# Antibody changes at the carrier domain of CriC

The target was the carrier domain of CriC, a nonribosomal peptide synthetase from Aspergillus cristatus, and the binder was an antibody Fv.

Target sequence: SGPLTIDQTIIKGLQQVLGISQSEINMKDSAVFQGVHSLAAARLSTFCRHHGYNVSVESILTEPSLHALVEKNRHET

Starting design: VH: EVQLVESGGGLVQPGGSLRLSCAASGFTFDDYGMDWVRQAPGKGLEWVADVNLFFGLEIYNQRFKGRFTLSVDRSKNTLYLQMNSLRAEDTAVYYCAREIDYDTSLAYWGQGTLVTVSS VL: DIQMTQSPSSLSASVGDRVTITCKASQDIYDWLAWYQQKPGKAPKLLIYSASSLQTGVPSRFSGSGSGTDFTLTISSLQPEDFATYYCQQVDGRPGTFGQGTKVEIK

Predicted structure:
């Protein structure tokens, strides 16, 4: 729903939460491996929801990779 | 309507300090990133710092090496830039800006406030 | 820091001309690029975000293209009010660096 895709929304949210550029994100790693803890996960989830994507805190913390997180949520908007 | 109004600029001697203010209205301060950008007379734009209260980030251009500090007064919807140990090369118009919804692109800008550092 | 290089530094064109301005990043910034217009004595105005998305209220003669490292701002039919300096800014990482600017002068 907004001008960004689910991929772009998750990526931009991560950049904002972690203070890093997109080239520093590895889609094969989990959010947790990248440094996302529970507060950051809550912020990321809220950011995604604000932009029309229901990405749960649980999925952010449990999906084995960012690619898996994106795929899990691609069809749930 | 989003509005940003900078104030606090003026003439200051080298080594001095100034605090710039950016009074914001028309949006919830916690929901958007806010930036300071400066422009020396006749020169291009230079990013100074940003704060994003929603993400808990406060990031500075390391070129200014701890001389500039952001602070926020949520009750007044106001962003501040504390500038210390000012030098002649800090002479510029200082703009406050609000980021767009989707990234850190700067959708709304104030009119700017001039800081002149001169003996 | 990510360096942004604009070309040309200045140009002169006639009303009705198609104008292109380029911006090159020192590393892949994907689509995270903004374009601004600044008229003398005024604050910059956002034209394009996400490399190609037109900001609300910006005339459709402005368009942006490119991804990765090479980006272009196009004015399809230059108008007298388009006399200004144009800046790109990468918005991928911090510091969010600007290009040095391109001054567009009307012949």
């Amino acid at each position: 729903s907004g001008p960004l895709t689910i991929d772009q929304t998750i990526i931009k949210g991560l950049q904002q939460v972690l203070g890093i550029s997109q080239s520093e994100i590895n889609m094969k790693d989990s959010a947790v491996f990248q440094g996302v803890h529970s507060l950051a996960a809550a912020r990321l989830s809220t950011f995604c929801r604000h932009h029309g994507y229901n990405v749960s805190v649980e999925s952010i913390l449990t999906e084995p990779s960012l690619h898996a997180l994106v795929e899990k949520n691609r069809h749930e908007t | 309507e989003v509005q940003l109004v900078e104030s606090g600029g003026g003439l200051v001697q080298p080594g001095g300090s100034l605090r710039l203010s950016c009074a914001a209205s028309g949006f919830t301060f916690d929901d958007y990133g806010m930036d300071w950008v400066r422009q020396a007379p006749g020169k291009g734009l230079e990013w100074v710092a940003d704060v994003n209260l929603f993400f808990g980030l406060e990031i500075y251009n390391q070129r200014f090496k701890g001389r500039f500090t952001l602070s926020v007064d949520r009750s007044k919807n106001t962003l501040y830039l504390q500038m210390n140990s000012l030098r002649a090369e800090d002479t510029a118009v200082y703009y406050c800006a609000r980021e767009i919804d989707y990234d850190t692109s700067l959708a709304y800008w104030g009119q700017g406030t001039l800081v002149t550092v001169s003996s | 820091d990510i360096q942004m290089t604009q070309s040309p530094s200045s140009l002169s064109a006639s009303v009705g001309d198609r104008v292109t301005i380029t911006c090159k990043a020192s590393q892949d910034i994907y689509d995270w690029l903004a374009w601004y217009q600044q008229k003398p004595g005024k604050a910059p105005k956002l034209l394009i975000y996400s490399a190609s998305s037109l900001q609300t209220g910006v005339p459709s003669r402005f368009s942006g293209s490119g991804s990765g490292t090479d980006f272009t701002l196009t004015i399809s039919s230059l108008q007298p009010e388009d006399f200004a300096t144009y800046y790109c800014q990468q918005v991928d990482g911090r510091p969010g660096t600007f290009g040095q600017g391109t001054k567009v002068e009307i012949k």

The site comprised helical residues, including Lys12, Gln15 to Val17, Gln22, Ser23, Arg43, Thr46, Phe47, His50 and His51, together with loop residues at Ser1, Leu4 and Gly19 to Ser21. Antibody residues are labelled heavy or light and numbered sequentially along each chain; residues with no chain label belong to the target. Every structure, and every gain, loss or tie in binding, was a computational estimate rather than a measurement.

## Heavy Asp101Glu, light Asp31Trp and light Asp92Ile

With heavy Asp101Glu, light Asp31Trp and light Asp92Ile introduced, predicted affinity fell sharply from that of the starting design. The mutant could not be placed reliably. Heavy Asp101 had hydrogen-bonded to His50 and His51, and light Asp92 to Gln15 and the Gln22 backbone, whereas light Asp31 only grazed Gln8. Isoleucine cannot form side-chain hydrogen bonds, which may have contributed.

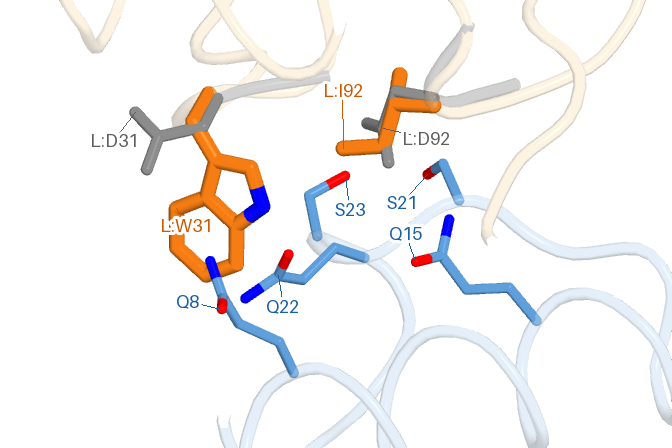
Light Asp92Ile and Asp31Trp overlaid on the earlier pose near Gln8, Gln15 and Gln22, with old side chains gray, new ones orange and target residues blue. The close-ups each come from a single predicted structure, whose polar contacts are dashed; the text counts only contacts that most of the models share.

## Heavy Phe55Thr, heavy Tyr102Val and light Gln27Tyr

Given heavy Phe55Thr, heavy Tyr102Val and light Gln27Tyr, the mutant was expected to fall far short of the starting design. No dependable pose emerged. Heavy Phe55 had lain against Gln16, Val17 and Phe47, and heavy Tyr102 against Pro3, Leu4 and His51, while light Gln27 was peripheral. Short, branched side chains probably could not cover the surfaces those rings had reached.

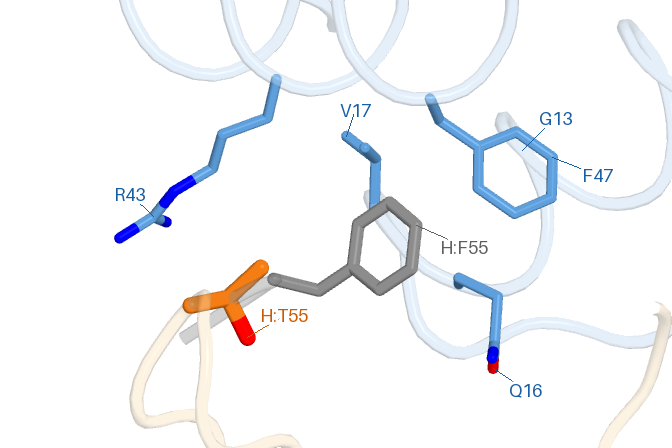
Heavy Phe55Thr overlaid on the earlier pose near Gln16, Val17 and Phe47.

## Heavy Phe55Leu, heavy Leu57Gly and light Tyr49Ser

The binder with heavy Phe55Leu, heavy Leu57Gly and light Tyr49Ser was a much weaker predicted hit than the starting design. Its placement was uncertain. Leucine kept heavy position 55 hydrophobic, but glycine removed the neighbouring side chain that had rested on Gln16, possibly thinning the CDR-H2 contact surface. Light Tyr49, in the framework, had only brushed Pro3.

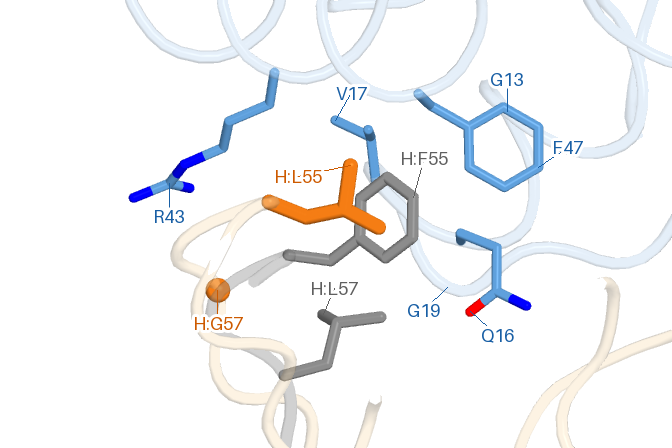
Heavy Phe55Leu and Leu57Gly near Gln16, Val17, Arg43 and Phe47.

## Heavy Leu57Arg, heavy Glu99Val and light Ser50Gly

Heavy Leu57Arg, heavy Glu99Val and light Ser50Gly greatly weakened predicted binding. No trustworthy pose was obtained. Arginine brought positive charge to a loop that bound Arg43, so repulsion was plausible. Heavy Glu99 and light Ser50 had scarcely reached Gln16 and Leu4, respectively, although either might have supported loop shape.

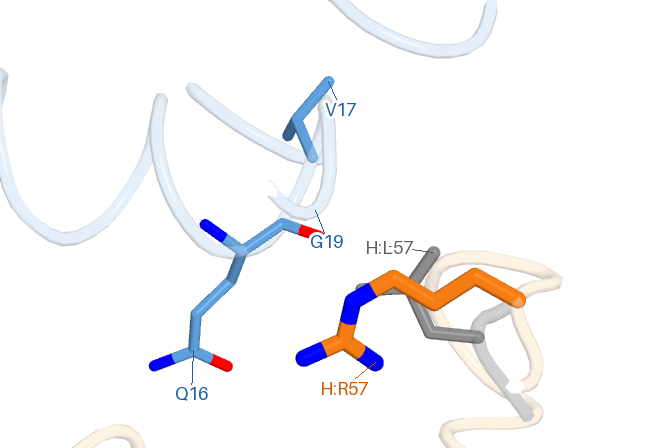
Heavy Leu57Arg near Gln16, Val17 and Gly19.

## Heavy Phe55Trp and light Tyr30Phe

With heavy Phe55Trp and light Tyr30Phe in place, computed affinity dropped steeply. The mutant's position on the target remained unresolved. Light Tyr30, which had packed against Gln22 and Ser23, lost only a hydroxyl. The larger indole at heavy position 55 may have fitted poorly beside Val17 and Phe47, but the changes were not separated.

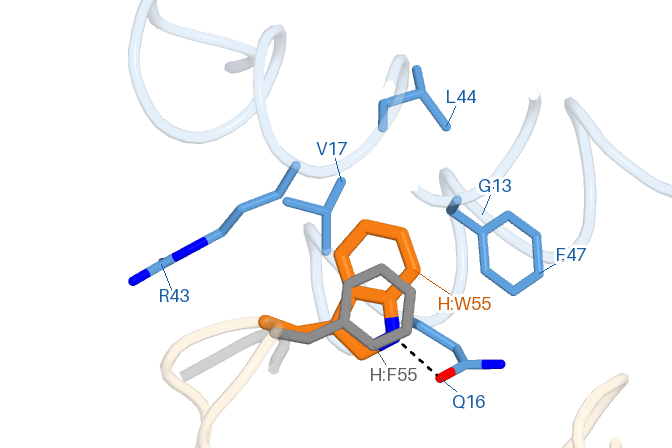
Heavy Phe55Trp near Val17, Arg43 and Phe47.

## Heavy Tyr102Phe and light Tyr30Phe

Given heavy Tyr102Phe and light Tyr30Phe, the mutant was expected to bind less well than the starting design. Heavy Phe102 retained Leu4 and His51 and exchanged Pro3 for Phe47, while light Phe30 stayed against Gln22 and Ser23. Elsewhere, heavy Leu57 left Gln16. These modest shifts did not clearly explain the decline.

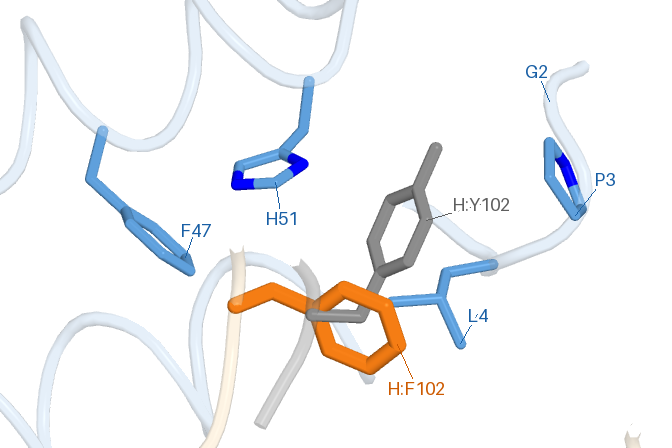
Heavy Tyr102Phe near Pro3, Leu4, Phe47 and His51.

## Heavy Asp101Glu, heavy Tyr102Arg and light Asp92Arg

The binder carrying heavy Asp101Glu, heavy Tyr102Arg and light Asp92Arg was a far weaker hit in the model. It lacked a reliable pose. One arginine replaced the CDR-H3 ring on Leu4, and the other replaced the acidic hydrogen-bond partner of Gln15. Both added positive charge to a binder facing Lys12, which was probably unfavourable. Glutamate also lengthened the side chain that had bonded to His50.

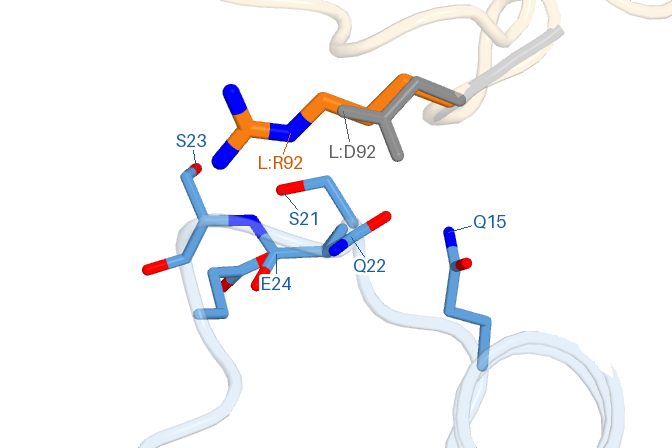
Light Asp92Arg overlaid on the earlier pose near Gln15, Ser21 and Gln22.

## Heavy Leu53Tyr, heavy Phe55Gly and light Ser50Gly

Heavy Leu53Tyr, heavy Phe55Gly and light Ser50Gly weakened predicted binding. The pose was again uncertain, and the starting design remained the best design so far. Heavy Leu53 had made no lasting target contact and light Ser50 very little, so loss of the heavy Phe55 ring from Val17 and Phe47 was the most evident suspect.

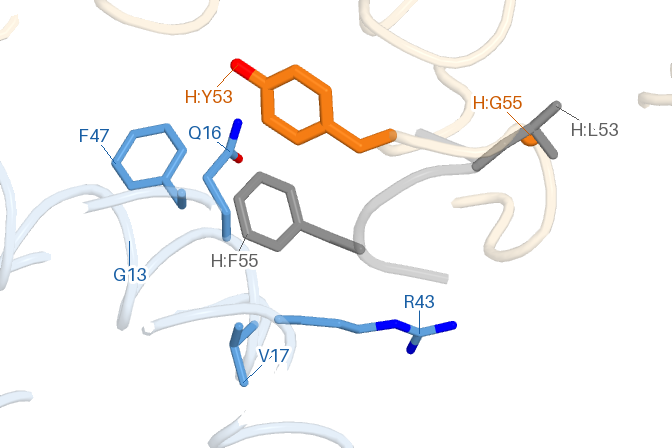
Heavy Phe55Gly and Leu53Tyr overlaid on the earlier pose near Val17, Arg43 and Phe47.

## Heavy Tyr102Phe, light Tyr30Phe and light Trp32Asp

With heavy Tyr102Phe, light Tyr30Phe and light Trp32Asp introduced, predicted affinity rose. All three were carried forward. Light Trp32 had packed against Leu4 and Lys12 and hydrogen-bonded to Gln15 and Gln22; the aspartate instead formed a salt bridge with Lys12. Heavy Asp103 also moved from packing against that lysine to pairing with its charge, while light Val91 lost its backbone hydrogen bond to it. Heavy Phe102 lay against Leu4, Lys12, Phe47 and His51, and light Phe30 retained Gln22 and Ser23.

Because the two phenylalanine changes alone had lowered predicted affinity, the gain in this background could be assigned to light Trp32Asp. Lys12 appeared to be better served by a carboxylate than by an aromatic cover.

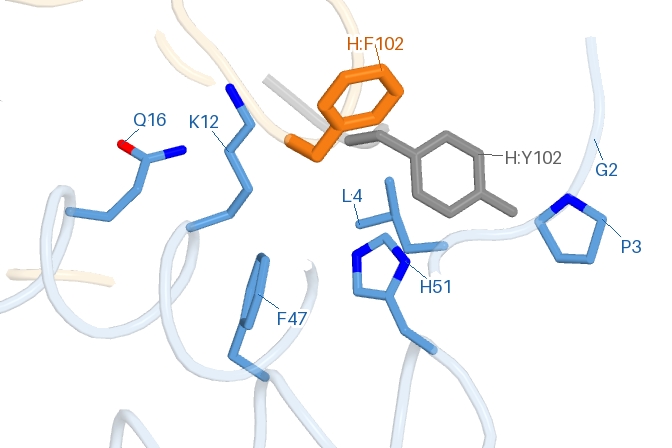
Heavy Tyr102Phe near Leu4, Lys12, Phe47 and His51.

## Light Phe30Leu and light Asp92Ile

Given light Phe30Leu and light Asp92Ile, the mutant was expected to fall well below the best design so far. It could not be positioned with confidence. The changes removed the ring against Gln22 and Ser23 and the carboxylate beside Gln15. Aliphatic side chains seemed poorly matched to this polar patch, though their individual effects were unknown.

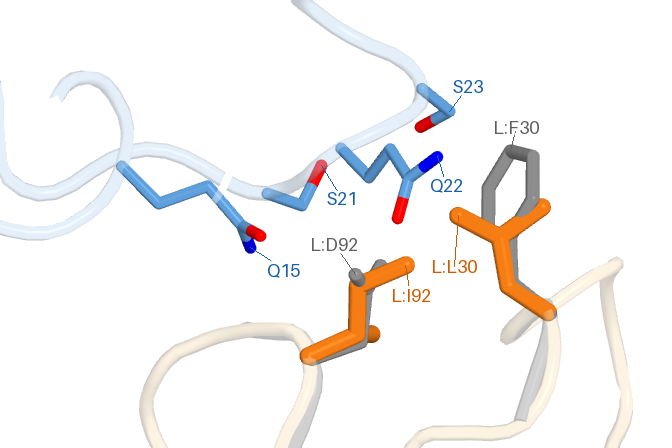
Light Asp92Ile and Phe30Leu overlaid on the earlier pose near Gln15, Gln22 and Ser23.

## Heavy Phe54Leu and heavy Phe55Met

The binder with heavy Phe54Leu and heavy Phe55Met was a stronger predicted hit than the best design so far, and replaced it. Heavy Leu54 kept Thr46 and reached His50, but gave up the packing and backbone hydrogen bond to Arg43. Heavy Met55 left Gln16 and Val17 while retaining Phe47 and both its packing and backbone bond to Arg43.

Nearby, heavy Gly56 gained a backbone hydrogen bond to Arg43, heavy Leu57 shifted from Gln16 to Val17, and heavy Asp31 met His50; heavy Phe102 lost contact with Lys12. Smaller, more flexible hydrophobic side chains may have let CDR-H2 settle against the helix, but neither change could be credited alone.

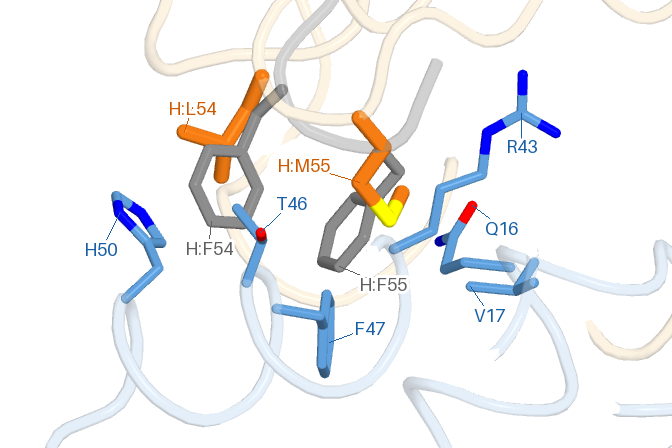
Heavy Phe55Met and Phe54Leu near Arg43, Thr46, Phe47 and His50, with the old binder overlaid on the new pose.

## Heavy Met55Trp, heavy Asp101Gln and light Phe30Thr

Heavy Met55Trp, heavy Asp101Gln and light Phe30Thr markedly weakened modelled binding. Heavy Trp55 preserved the contacts with Arg43 and Phe47, and heavy Gln101 hydrogen-bonded to His50, which the aspartate by then only grazed. Light Thr30 lost Ser23 but bonded to Gln22, while light Gln27 and Asp92 gained bonds to Ser21. The contacts did not account for so large a loss; added hydrogen bonds were evidently no guarantee of improvement.

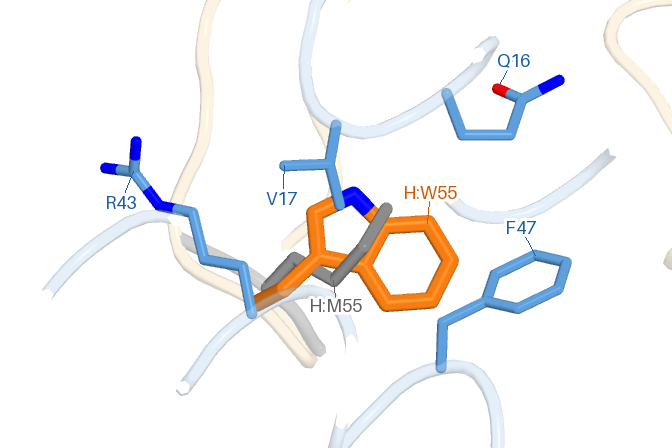
Heavy Met55Trp near Val17, Arg43 and Phe47.

## Heavy Asp31Gly, light Gly93Pro and light Arg94Ser

With heavy Asp31Gly, light Gly93Pro and light Arg94Ser introduced, computed affinity fell greatly. No reliable pose was found. Heavy Asp31 had rested on His50, and light Arg94 had hydrogen-bonded to Gln16 and, backbone to backbone, to Gly19. Serine may have been too short to reach Gln16, and proline in place of the lightly contacting glycine may have distorted CDR-L3.

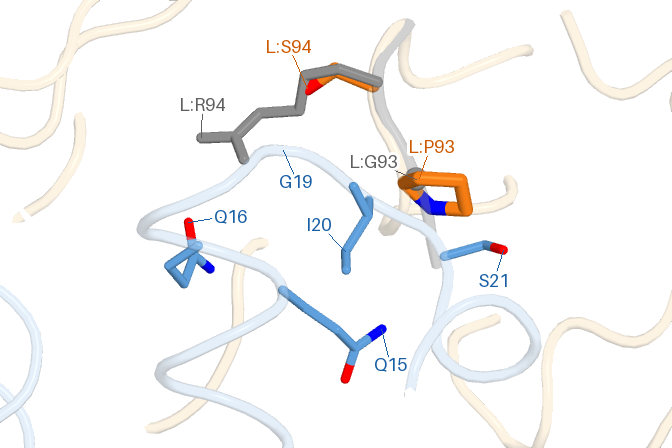
Light Arg94Ser and Gly93Pro overlaid on the earlier pose near Gln16, Gly19 and Ile20.

## Heavy Leu57Asp and light Gly93Leu

Given heavy Leu57Asp and light Gly93Leu, the mutant was expected to roughly equal the best design so far. It was not carried forward. Heavy Asp57 traded packing on Val17 and Arg43 for a salt bridge with Arg43, and light Leu93 packed against Ile20 and Ser21, which glycine had hardly reached. Heavy Phe102 regained Lys12 and light Asp92 bonded to Ser21, but hydrogen bonds from heavy Gly56 to Arg43 and light Asp32 to Gln15 disappeared. Gains and losses apparently cancelled.

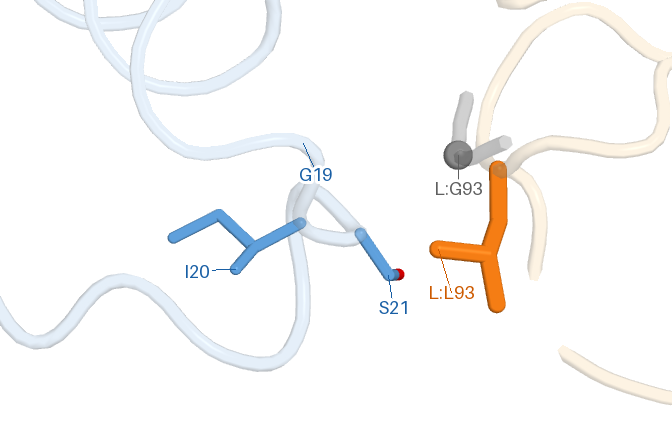
Light Gly93Leu near Gly19, Ile20 and Ser21.

## Heavy Asp103Leu, light Phe30Trp and light Tyr49Phe

The binder with heavy Asp103Leu, light Phe30Trp and light Tyr49Phe was a much weaker predicted hit than the best design so far. Heavy position 103 had little target contact before or after, but leucine removed a negative charge near Lys12. Light Trp30 retained Gln22 and Ser23, while light Phe49 lacked the hydroxyl that had bonded to the Ser1 backbone. Although light Gln27 gained a bond to Ser21, heavy Asp31 left His50 and light Asp32 lost its bonds to Gln15 and Gln22, suggesting a disturbed polar network.

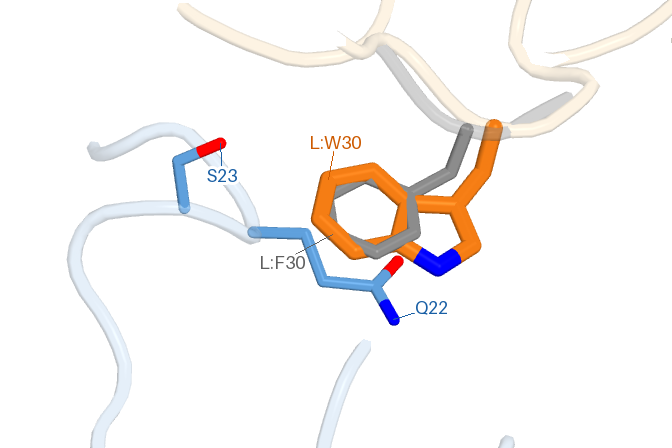
Light Phe30Trp near Gln22 and Ser23.

## Heavy Asp31Ser, light Asp28Asn and light Val91Ser

Heavy Asp31Ser, light Asp28Asn and light Val91Ser weakened predicted binding. None of the new residues held a steady target contact, whereas the originals had packed on His50, grazed Ser23 and grazed Gln15, respectively. Heavy Met55 gained Val17 and heavy Phe102 gained Lys12, but heavy Leu54 left Thr46, and the bonds from heavy Gly56 to Arg43 and light Asp32 to Gln15 were lost. Peripheral residues may therefore have helped position the central ones.

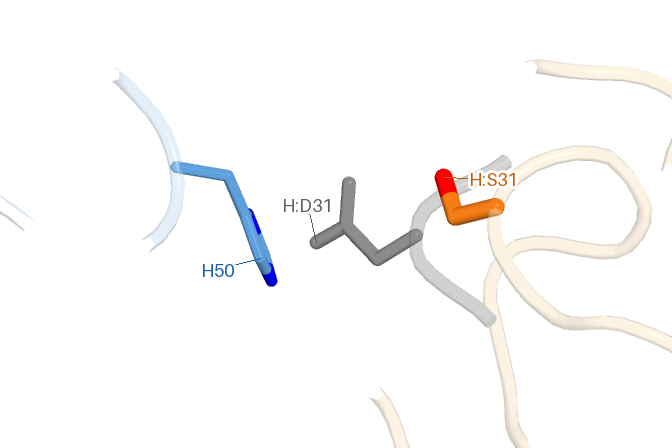
Heavy Asp31Ser near His50.

## The final design and the preferences of the target

The best design overall carried heavy Phe54Leu, Phe55Met and Tyr102Phe with light Tyr30Phe and Trp32Asp. It was predicted to bind far better than the starting design, and its interface was modelled with moderate confidence.

Final design: VH: EVQLVESGGGLVQPGGSLRLSCAASGFTFDDYGMDWVRQAPGKGLEWVADVNLLMGLEIYNQRFKGRFTLSVDRSKNTLYLQMNSLRAEDTAVYYCAREIDFDTSLAYWGQGTLVTVSS VL: DIQMTQSPSSLSASVGDRVTITCKASQDIFDDLAWYQQKPGKAPKLLIYSASSLQTGVPSRFSGSGSGTDFTLTISSLQPEDFATYYCQQVDGRPGTFGQGTKVEIK

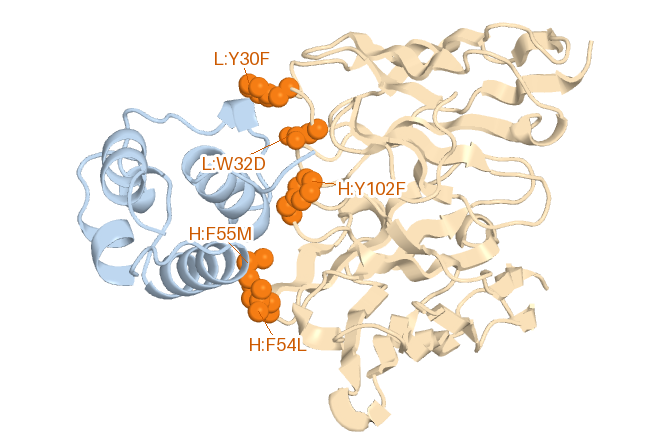
The whole final complex, with the target pale blue, the binder pale orange and side chains that differ from the start as orange spheres.

On the light chain, the predictions favoured a largely polar surface: aspartate at 32 pairing with Lys12 and bonding to Gln15 and Gln22, aspartate at 92 engaging Gln15, Ser21 and Gln22, and arginine at 94 reaching Gln16. Phenylalanine at 30 covered Gln22 and Ser23, and tyrosine at 49 bonded to Ser1.

On the heavy chain, they favoured medium-sized hydrophobic side chains: leucine at 54 against Thr46 and His50, methionine at 55 against Arg43 and Phe47, and leucine at 57 against Val17 and Arg43, although aspartate at 57 was tolerated in one combination. The backbone at 55 and 56 held Arg43, phenylalanine at 102 covered Leu4, and aspartate at 31 rested on His50.

The predictions disfavoured mutants with tryptophan or very small residues at heavy 55, arginine at heavy 57 or 102, loss of the aspartate at light 92 or heavy 103, or proline at light 93. Each of these came with other changes, so they were cautions rather than isolated effects.